# Side-chain edits in a minibinder against a YaeB/AF_0241 family protein

The target was a putative methyltransferase of the YaeB/AF_0241 family from the Terrabacteria group, possibly a single domain of it: MQLKEIGRINVEGEGMFIQINKEYVKGLQGLEDFSHIDVLWWFDKCDNNESRGVIEVKKPYKKAPEKLGVFSTRSPERPNPIALSIIEITHIDYDNGRIYIAYIDAMNNSSILDIKPYTPSIDRVEKPNVPKWCSHWPSSYEESGDFNWENEFLF

The starting design was a minibinder of 65 residues: SREERRKRLQEEINLHRKAASKFSRVVAMFNMMFPLGRAQDLLDDGNFDIVEEKLKNIQEGYKIF

Structure prediction before any mutation:
């Protein structure tokens, strides 16, 4: 199984954008009227044997069980350090193959693995159930910025 | 000495935790807090070389200092 890098993230300079590799720029057709995209990107600093060997995570939150399996967390230390971000598009420069975005908290020059349009029909579950230990978390990413995440971590 | 190294690595972990705890963006905080928690566990277990490499990767990745 082999992944292809389709682009790289730019967060330095005069704005945040995804630079799409020339051979994939035609894949941007029709994306302009979606406000949001699902972006899969690679966490390069966790692409090592020690970090990729993590299968269990010791109690990360004050209310969590003493151990969680890595797939019950969003830790970047996991077998495949793939990050998933939902990102707002501000502008697409088709001539230069750039997707300008409002914000991403990725390292500059991180590899982009894939992009999918955010659609409510696929990406939104109206009434999800979560474990009791995180049932008090915000119900949307828009509300997450005002939540005291510092207080949730065990340390 | 080994104890001096432990103290230095502990101080570096604490510094990164303090910086990460002030992020307002949840994804950046999560991406720092999980590696830092593991670094603390590795430090407590005496795996100083791994801790040092991990802290270097965190510092280079986020440039929060």
């Amino acid at each position: 199984m082999q992944l292809k890098e389709i682009g790289r993230i730019n967060v330095e300079g005069e704005g945040m954008f995804i630079q799409i590799n020339k051979e994939y720029v035609k894949g941007l057709q029709g994306l302009e009227d979606f406000s949001h995209i699902d972006v899969l990107w690679w966490f390069d600093k966790c692409d090592n044997n020690e970090s990729r060997g993590v299968i269990e995570v010791k109690k990360p939150y004050k209310k969590a069980p003493e151990k969680l399996g890595v797939f019950s967390t969003r830790s970047p230390e996991r077998p495949n350090p793939i990050a998933l971000s939902i990102i707002e598009i501000t502008h697409i420069d088709y001539d230069n193959g750039r997707i300008y975005i409002a914000y991403i908290d990725a390292m500059n020059n991180s590899s982009i693995l894939d992009i999918k349009p955010y659609t409510p029909s696929i990406d939104r579950v109206e009434k999800p159930n979560v474990p009791k230990w995180c049932s008090h978390w915000p119900s949307s990413y828009e509300e997450s910025g005002d939540f005291n995440w510092e207080n949730e971590f065990l340390f | 000495s080994r104890e001096e190294r432990r103290k230095r690595l502990q101080e570096e972990i604490n510094l990164h935790r303090k910086a990460a705890s002030k992020f307002s963006r949840v994804v950046a905080m999560f991406n720092m807090m999980f590696p830092l928690g593991r670094a603390q566990d590795l430090l407590d277990d005496g795996n100083f070389d791994i801790v040092e490499e991990k802290l270097k990767n965190i510092q280079e990745g986020y440039k929060i200092f």

All the structures and outcomes here were predicted by computation, and none was checked in an experiment.

The site consisted mostly of target loops, with the binder's second helix lying across them. Binder residues 26 to 35 met a surface rich in rings, including the target's F43, P60, Y61, P76, W149, F153 and F155. Around that surface lay the target's acidic E50, E77, D105 and E150 and its basic K45 and K58, some of them reached by the binder's first and third helices. Each mutant was made from, and compared with, the best design so far, which we will call the parent.

1. The binder was changed by S21E, and the predicted result was impaired binding. In the parent, S21 of the first helix lay against the target's E150 and hydrogen-bonded to it. The mutant could not be placed reliably on the target, so it offered no new contacts to inspect. A plausible reading is that glutamate set one negative charge against another where a small hydroxyl group had fitted. S21 stayed.

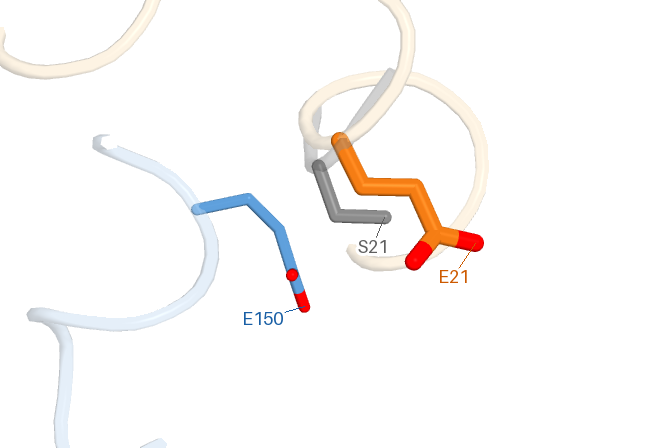
Binder edit S21E beside target E150, with the old side chain in gray, the new one in orange and the target in blue. Dashes in these pictures mark polar contacts in a single prediction; the text counts only contacts that most of the models share.

2. In terms of predicted binding, F30Y/R38E made the binder inferior to the parent. Both positions lay in the second helix. F30 had nestled among the target's Y61, W137, W149 and F153, while R38 had formed a salt bridge with target E50 and touched V54 and E77. No dependable complex emerged. Reversing a charge beside acidic residues is the obvious suspect, although the added tyrosine hydroxyl may also have carried a cost. Neither edit was kept.

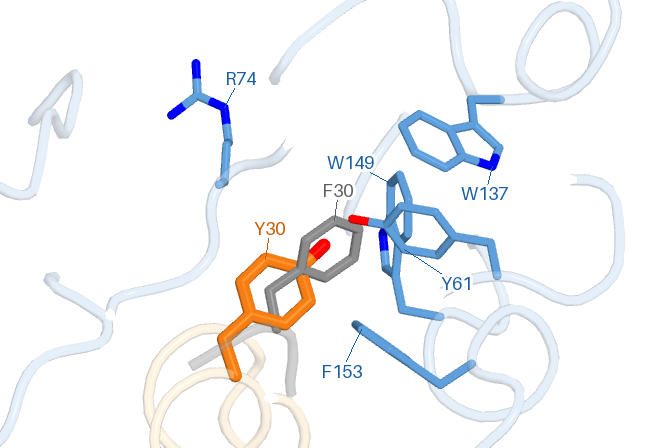
Binder edit F30Y among target Y61, R74, W137, W149 and F153.

3. The expected effect of F34Q/P35L was binding neither stronger nor weaker. In the second helix, F34 had filled a pocket lined by the target's V57, P60, Y61, T73, S75 and F153. Q34 instead met target R74 and S75, hydrogen-bonding to the S75 backbone. L35 kept the proline's contact with target P76 and exchanged E77 for F43. Elsewhere, binder I13 reached target F155, while binder A28 lost its backbone hydrogen bond to target D105. Gains and losses seem to have roughly cancelled, and the parent remained.

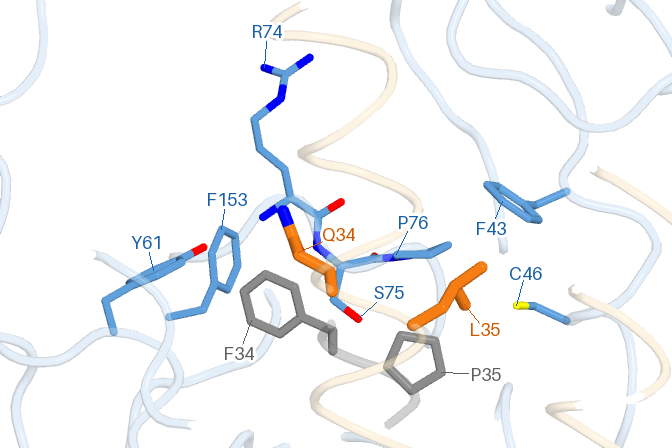
Binder edits F34Q/P35L with target residues including F43, Y61, R74, S75 and P76.

4. With S21E/D41F, what followed for modelled binding was impairment. The first edit again put an acid where serine had bonded to target E150. The second removed the salt bridge between D41, on the binder's second helix, and target K58. The mutant's position was uncertain, and it was dropped. Since S21E had already fared worse alone, we learn little about the phenylalanine.

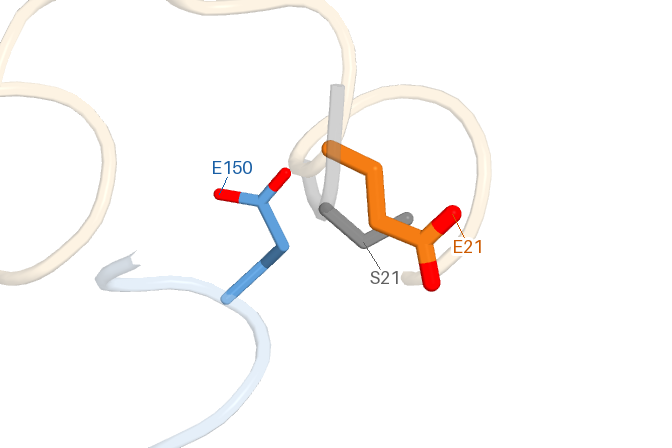
The S21E edit of this mutant, next to target E150.

5. R25A/V26I/N57M gave a binder predicted to be inferior to the parent. R25, in the loop before the second helix, had rested on target Y103. Binder V26 had touched target W149, and N57 in the third helix had touched target K45. Alanine offers an aromatic ring much less surface than arginine does, but without a trustworthy model of the complex, the loss cannot be assigned to any one edit. All were discarded.

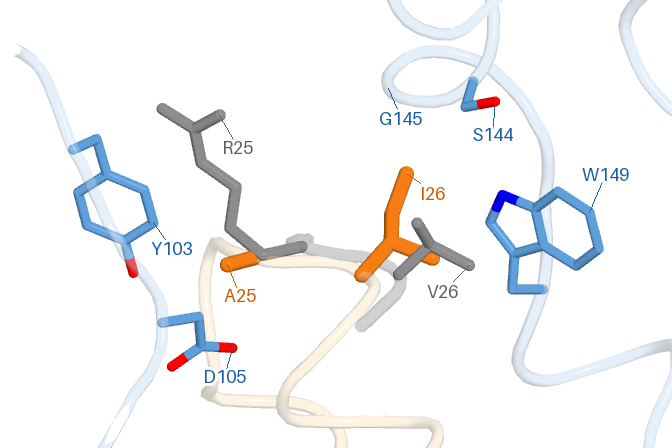
Binder edits R25A/V26I near target Y103, D105 and W149.

6. The computed effect of F34Q/L42Y was weaker binding, and the parent stood. F34 had occupied the pocket around target Y61, whereas L42, further along the second helix, had only grazed target E50. No clear binding arrangement was found. Because F34Q had been tolerated alongside P35L, either the bulky tyrosine was unwelcome or the glutamine depended on that neighbouring leucine.

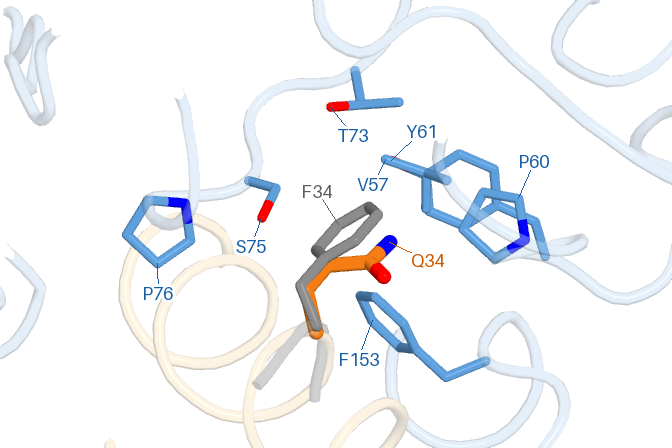
Binder edit F34Q amid target V57, P60, Y61, T73, S75 and F153.

7. The binder was next changed by F30I/I50R/K54R, with impaired binding as the prediction. F30 had sat in the target's aromatic cluster. On the third helix, I50 had leaned on target E50, and K54 had made salt bridges with target E50 and E77 and a hydrogen bond to S51. Arginines might seem suited to that acidic patch, but matching charge does not guarantee matching shape. The mutant had no reliable placement from which to separate the edits, and it was set aside.

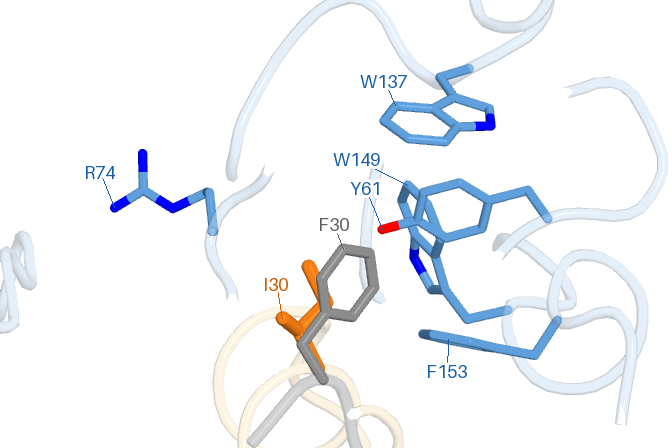
Binder edit F30I with target Y61, R74, W137, W149 and F153.

8. For binding the target, R38V/L42A/N57Q was predicted to fall below the parent. Valine could not reproduce the salt bridge from binder R38 to target E50. The other edits shortened L42 at the fringe of the same patch and lengthened the amide that had touched target K45. The bound geometry was unresolved, so blaming the lost arginine is an inference, though one consistent with the mutant carrying R38E. Nothing was carried forward.

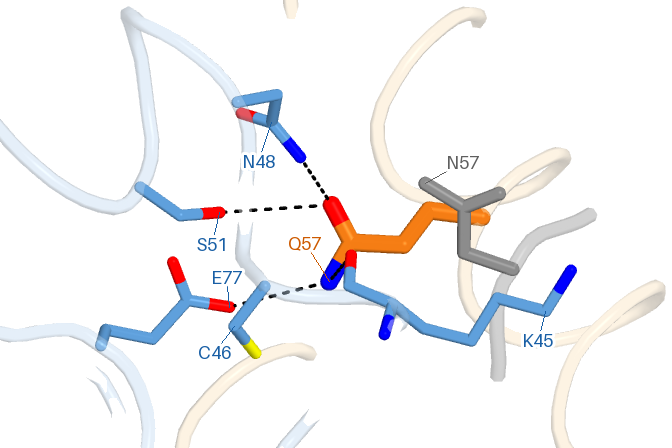
Binder edit N57Q near target K45, C46, N48, S51 and E77.

9. A28K/F34R was expected to weaken binding and was not retained. A28, early in the second helix, had sat close enough to target D105 for a backbone hydrogen bond, and F34 had lain in a largely nonpolar pocket. Long, charged side chains could have crowded the first site or been costly to bury in the second. No convincing complex was available to distinguish these possibilities.

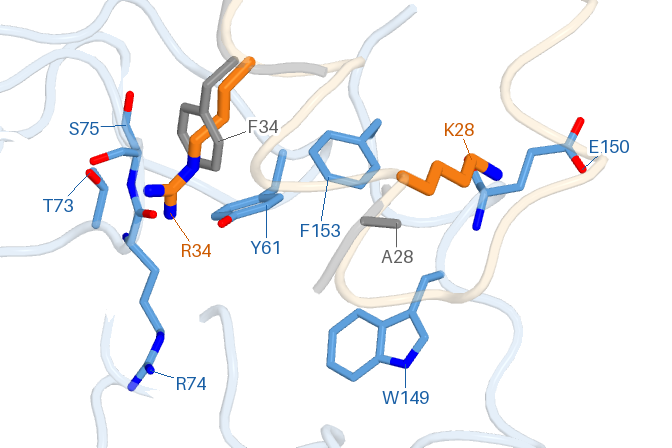
Binder edits A28K/F34R, laid onto the parent's pose, with target residues including Y61, R74, W149 and F153.

10. The binder was changed by F30I alone, and what followed was a large predicted enhancement. Where phenylalanine had touched target Y61, W137, W149 and F153, isoleucine kept F153 and met R74. Its neighbour N31 gained hydrogen bonds to the side chain and backbone of target D105. In exchange, binder S21 and A28 lost their hydrogen bonds to the target, and binder M33 left target F155. The smaller, branched side chain perhaps let the helix seat more comfortably, despite touching less of the aromatic cluster. This also suggests that one or both arginines were the trouble in mutant 7. The F30I mutant became the parent.

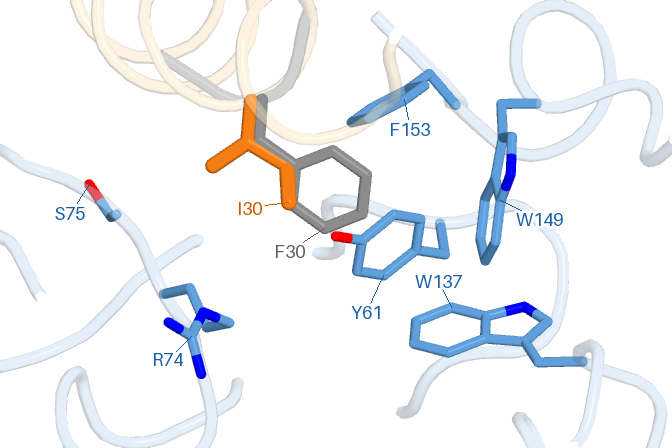
Binder edit F30I beside target Y61, R74, S75, W137, W149 and F153.

11. In modelled binding, V26N/K54R/N57I was far inferior to this parent. V26 had given target W149 a nonpolar partner, K54 had engaged target E50, S51 and E77, and N57 had lain against target K45. The mutant found no credible position and was rejected. K54R had now appeared in two unfavourable combinations, which hints that lysine fits better there, but a polar asparagine against the tryptophan could equally have mattered.

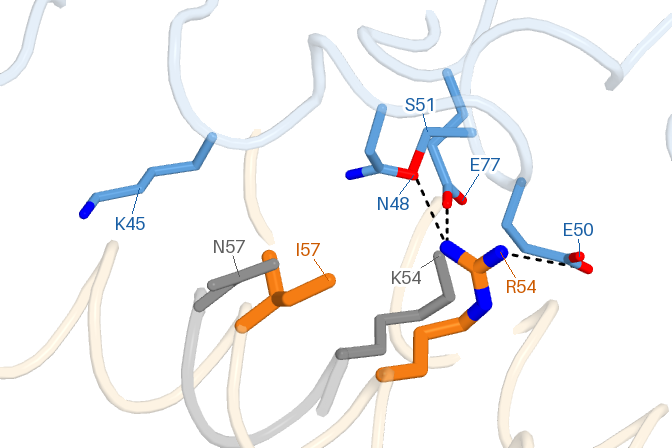
Binder edits K54R/N57I facing target K45, N48, E50, S51 and E77.

12. The predicted effect of R25N/V27G was stronger binding. In the loop, N25 stayed against target Y103 but gave up the arginine's hydrogen bond to target Y141. At the start of the second helix, G27 only brushed target D105, on which valine had rested. Binder R38, meanwhile, made closer contact with target E50. These contacts do not readily explain the gain, though smaller residues may have eased the turn into the helix. Both edits were carried forward.

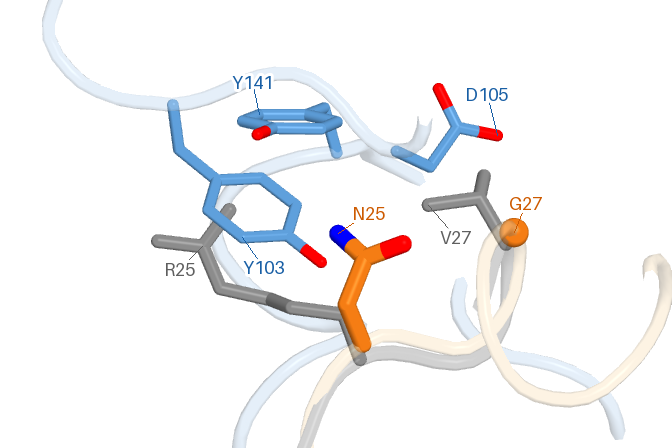
Binder edits R25N/V27G with target Y103, D105 and Y141.

13. Changing the binder by K22Y/E60Q/G61M enhanced its computed binding. Position 22, in the first helix, had no lasting target contact before or after. Q60, at the end of the third helix, replaced a salt bridge to target K45 with a hydrogen bond and close contact. In the following loop, glycine had hardly reached the target, whereas M61 lay against its F43, K45 and M107. Binder R17 also gained a salt bridge with target E150, and binder Y62 gained a hydrogen bond to the target's D105 backbone as binder N31 lost its own. Methionine covering a nonpolar patch is an attractive explanation, but no mutant isolated it. All three edits passed into the parent.

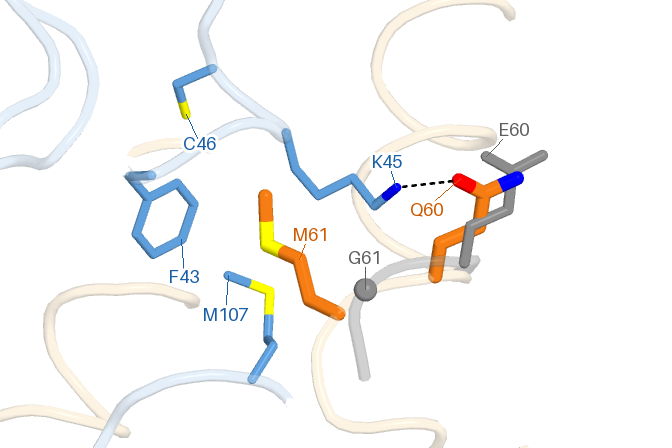
Binder edits E60Q/G61M against target F43, K45, C46 and M107.

14. S21H/Y62L/K63L left the binder far inferior to the parent in predicted binding. H21 still touched target E150. In the terminal loop, however, L62 lost the tyrosine's contacts with target D105 and M107, including the backbone hydrogen bond, and L63 lost a marginal contact with target E12. The salt bridge from binder R17 also disappeared. New contacts from binder I64 and F65 to target M107 and A106 apparently did not compensate. Losing Y62 is a likely contributor, as is crowding near target E150. The parent was kept.

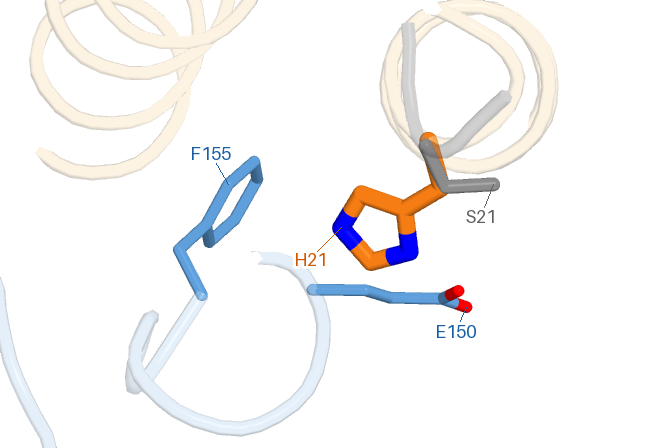
Binder edit S21H near target E150 and F155.

15. The expected effect of M33F/F34V was much weaker binding. In the middle of the second helix, M33 had touched target F153, and F34 had reached into the pocket around target P60 and Y61. The mutant could not be positioned with confidence. Valine was probably too short for the pocket and, unlike glutamine, offered no side-chain hydrogen bond in return, while the ring at position 33 may have been too bulky. Both edits were dropped.

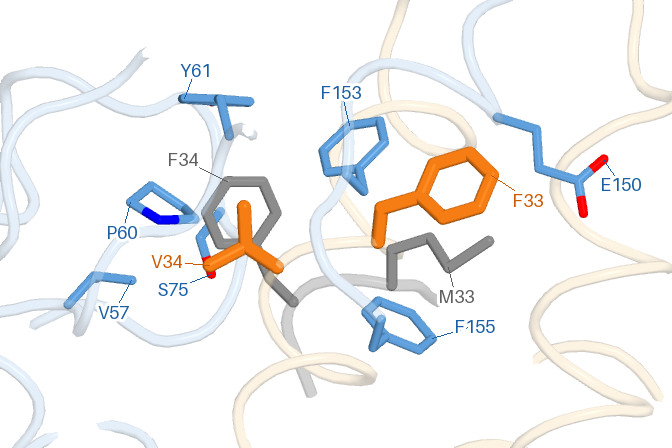
Binder edits M33F/F34V with target residues including V57, P60, Y61, F153 and F155.

16. The binder was changed by L42N, and predicted binding was impaired. Old and new side chains alike only skimmed target E50, so the direct contacts explain little. Further away, binder R17 lost its salt bridge with target E150 and binder K54 its hydrogen bond to target S51, although binder D41 gained contact with target K58. Asparagine is a poorer helix former than leucine and may have unsettled the second helix. L42 stayed.

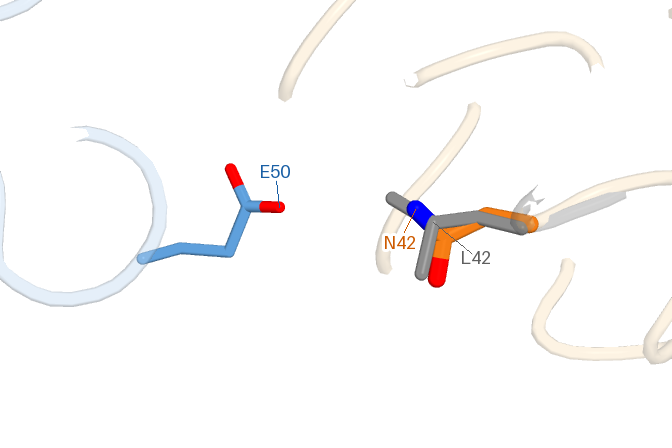
Binder edit L42N beside target E50.

17. In terms of binding the target, K54N was predicted to be inferior to the parent. The lysine had reached from the third helix to form salt bridges with target E50 and E77 and a hydrogen bond with S51. The shorter, neutral asparagine scarcely met E50. Binder N25 and G27 gained hydrogen bonds around target Y103, but binder M29 and I30 parted from target F153 and R74. This single edit suggests that the acidic patch favours the charge and reach of lysine, and K54 was retained.

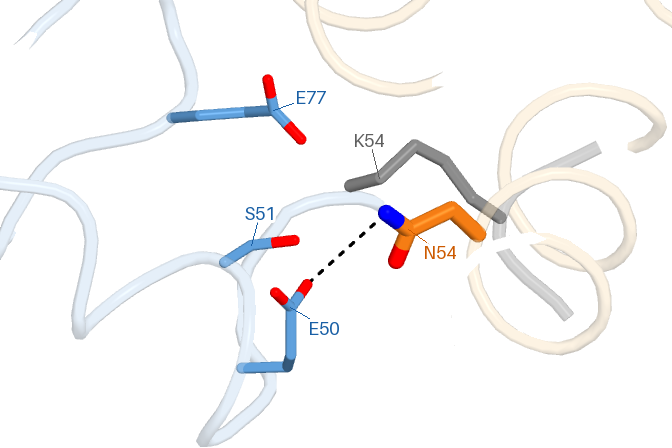
Binder edit K54N facing target E50, S51 and E77.

The best design overall was mutant 13, which carried K22Y/R25N/V27G/F30I/E60Q/G61M. Its interface was modelled with confidence, and its predicted binding was far better than that of the start.

Its sequence was: SREERRKRLQEEINLHRKAASYFSNVGAMINMMFPLGRAQDLLDDGNFDIVEEKLKNIQQMYKIF

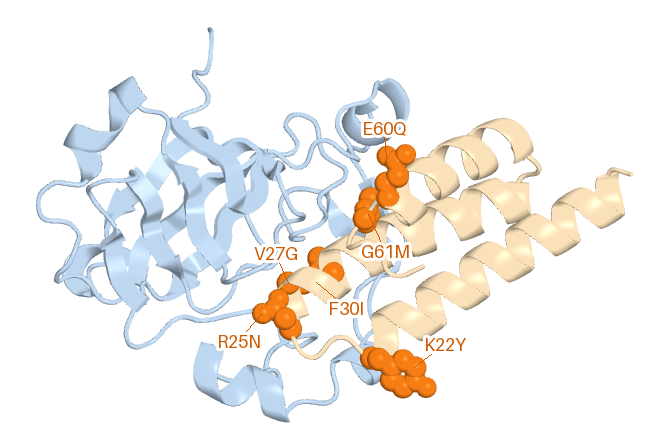
The whole final complex, with the target in pale blue, the binder in pale orange and the side chains that differ from the start as orange spheres.

So what does this target want from a binder? The predictions favoured a largely nonpolar face on the second helix, with V26, M29 and M33 against the target's W149 and F153, and F34 in the pocket beside target Y61. The clearest preference was for isoleucine over phenylalanine at binder position 30. Opposite the target's E50 and E77, they favoured long, positive side chains, namely K54 and, on less direct evidence, R38. At the edges, they favoured small residues at binder positions 25 and 27, and M61 and Y62 against the surface around target M107, although these were only assessed in combinations.

The same predictions argued against an acid at binder position 21 and against asparagine at 42 or 54. More tentatively, they disfavoured valine or arginine at 34, arginine at 54, removal of the positive charge at 38 and loss of the tyrosine at 62.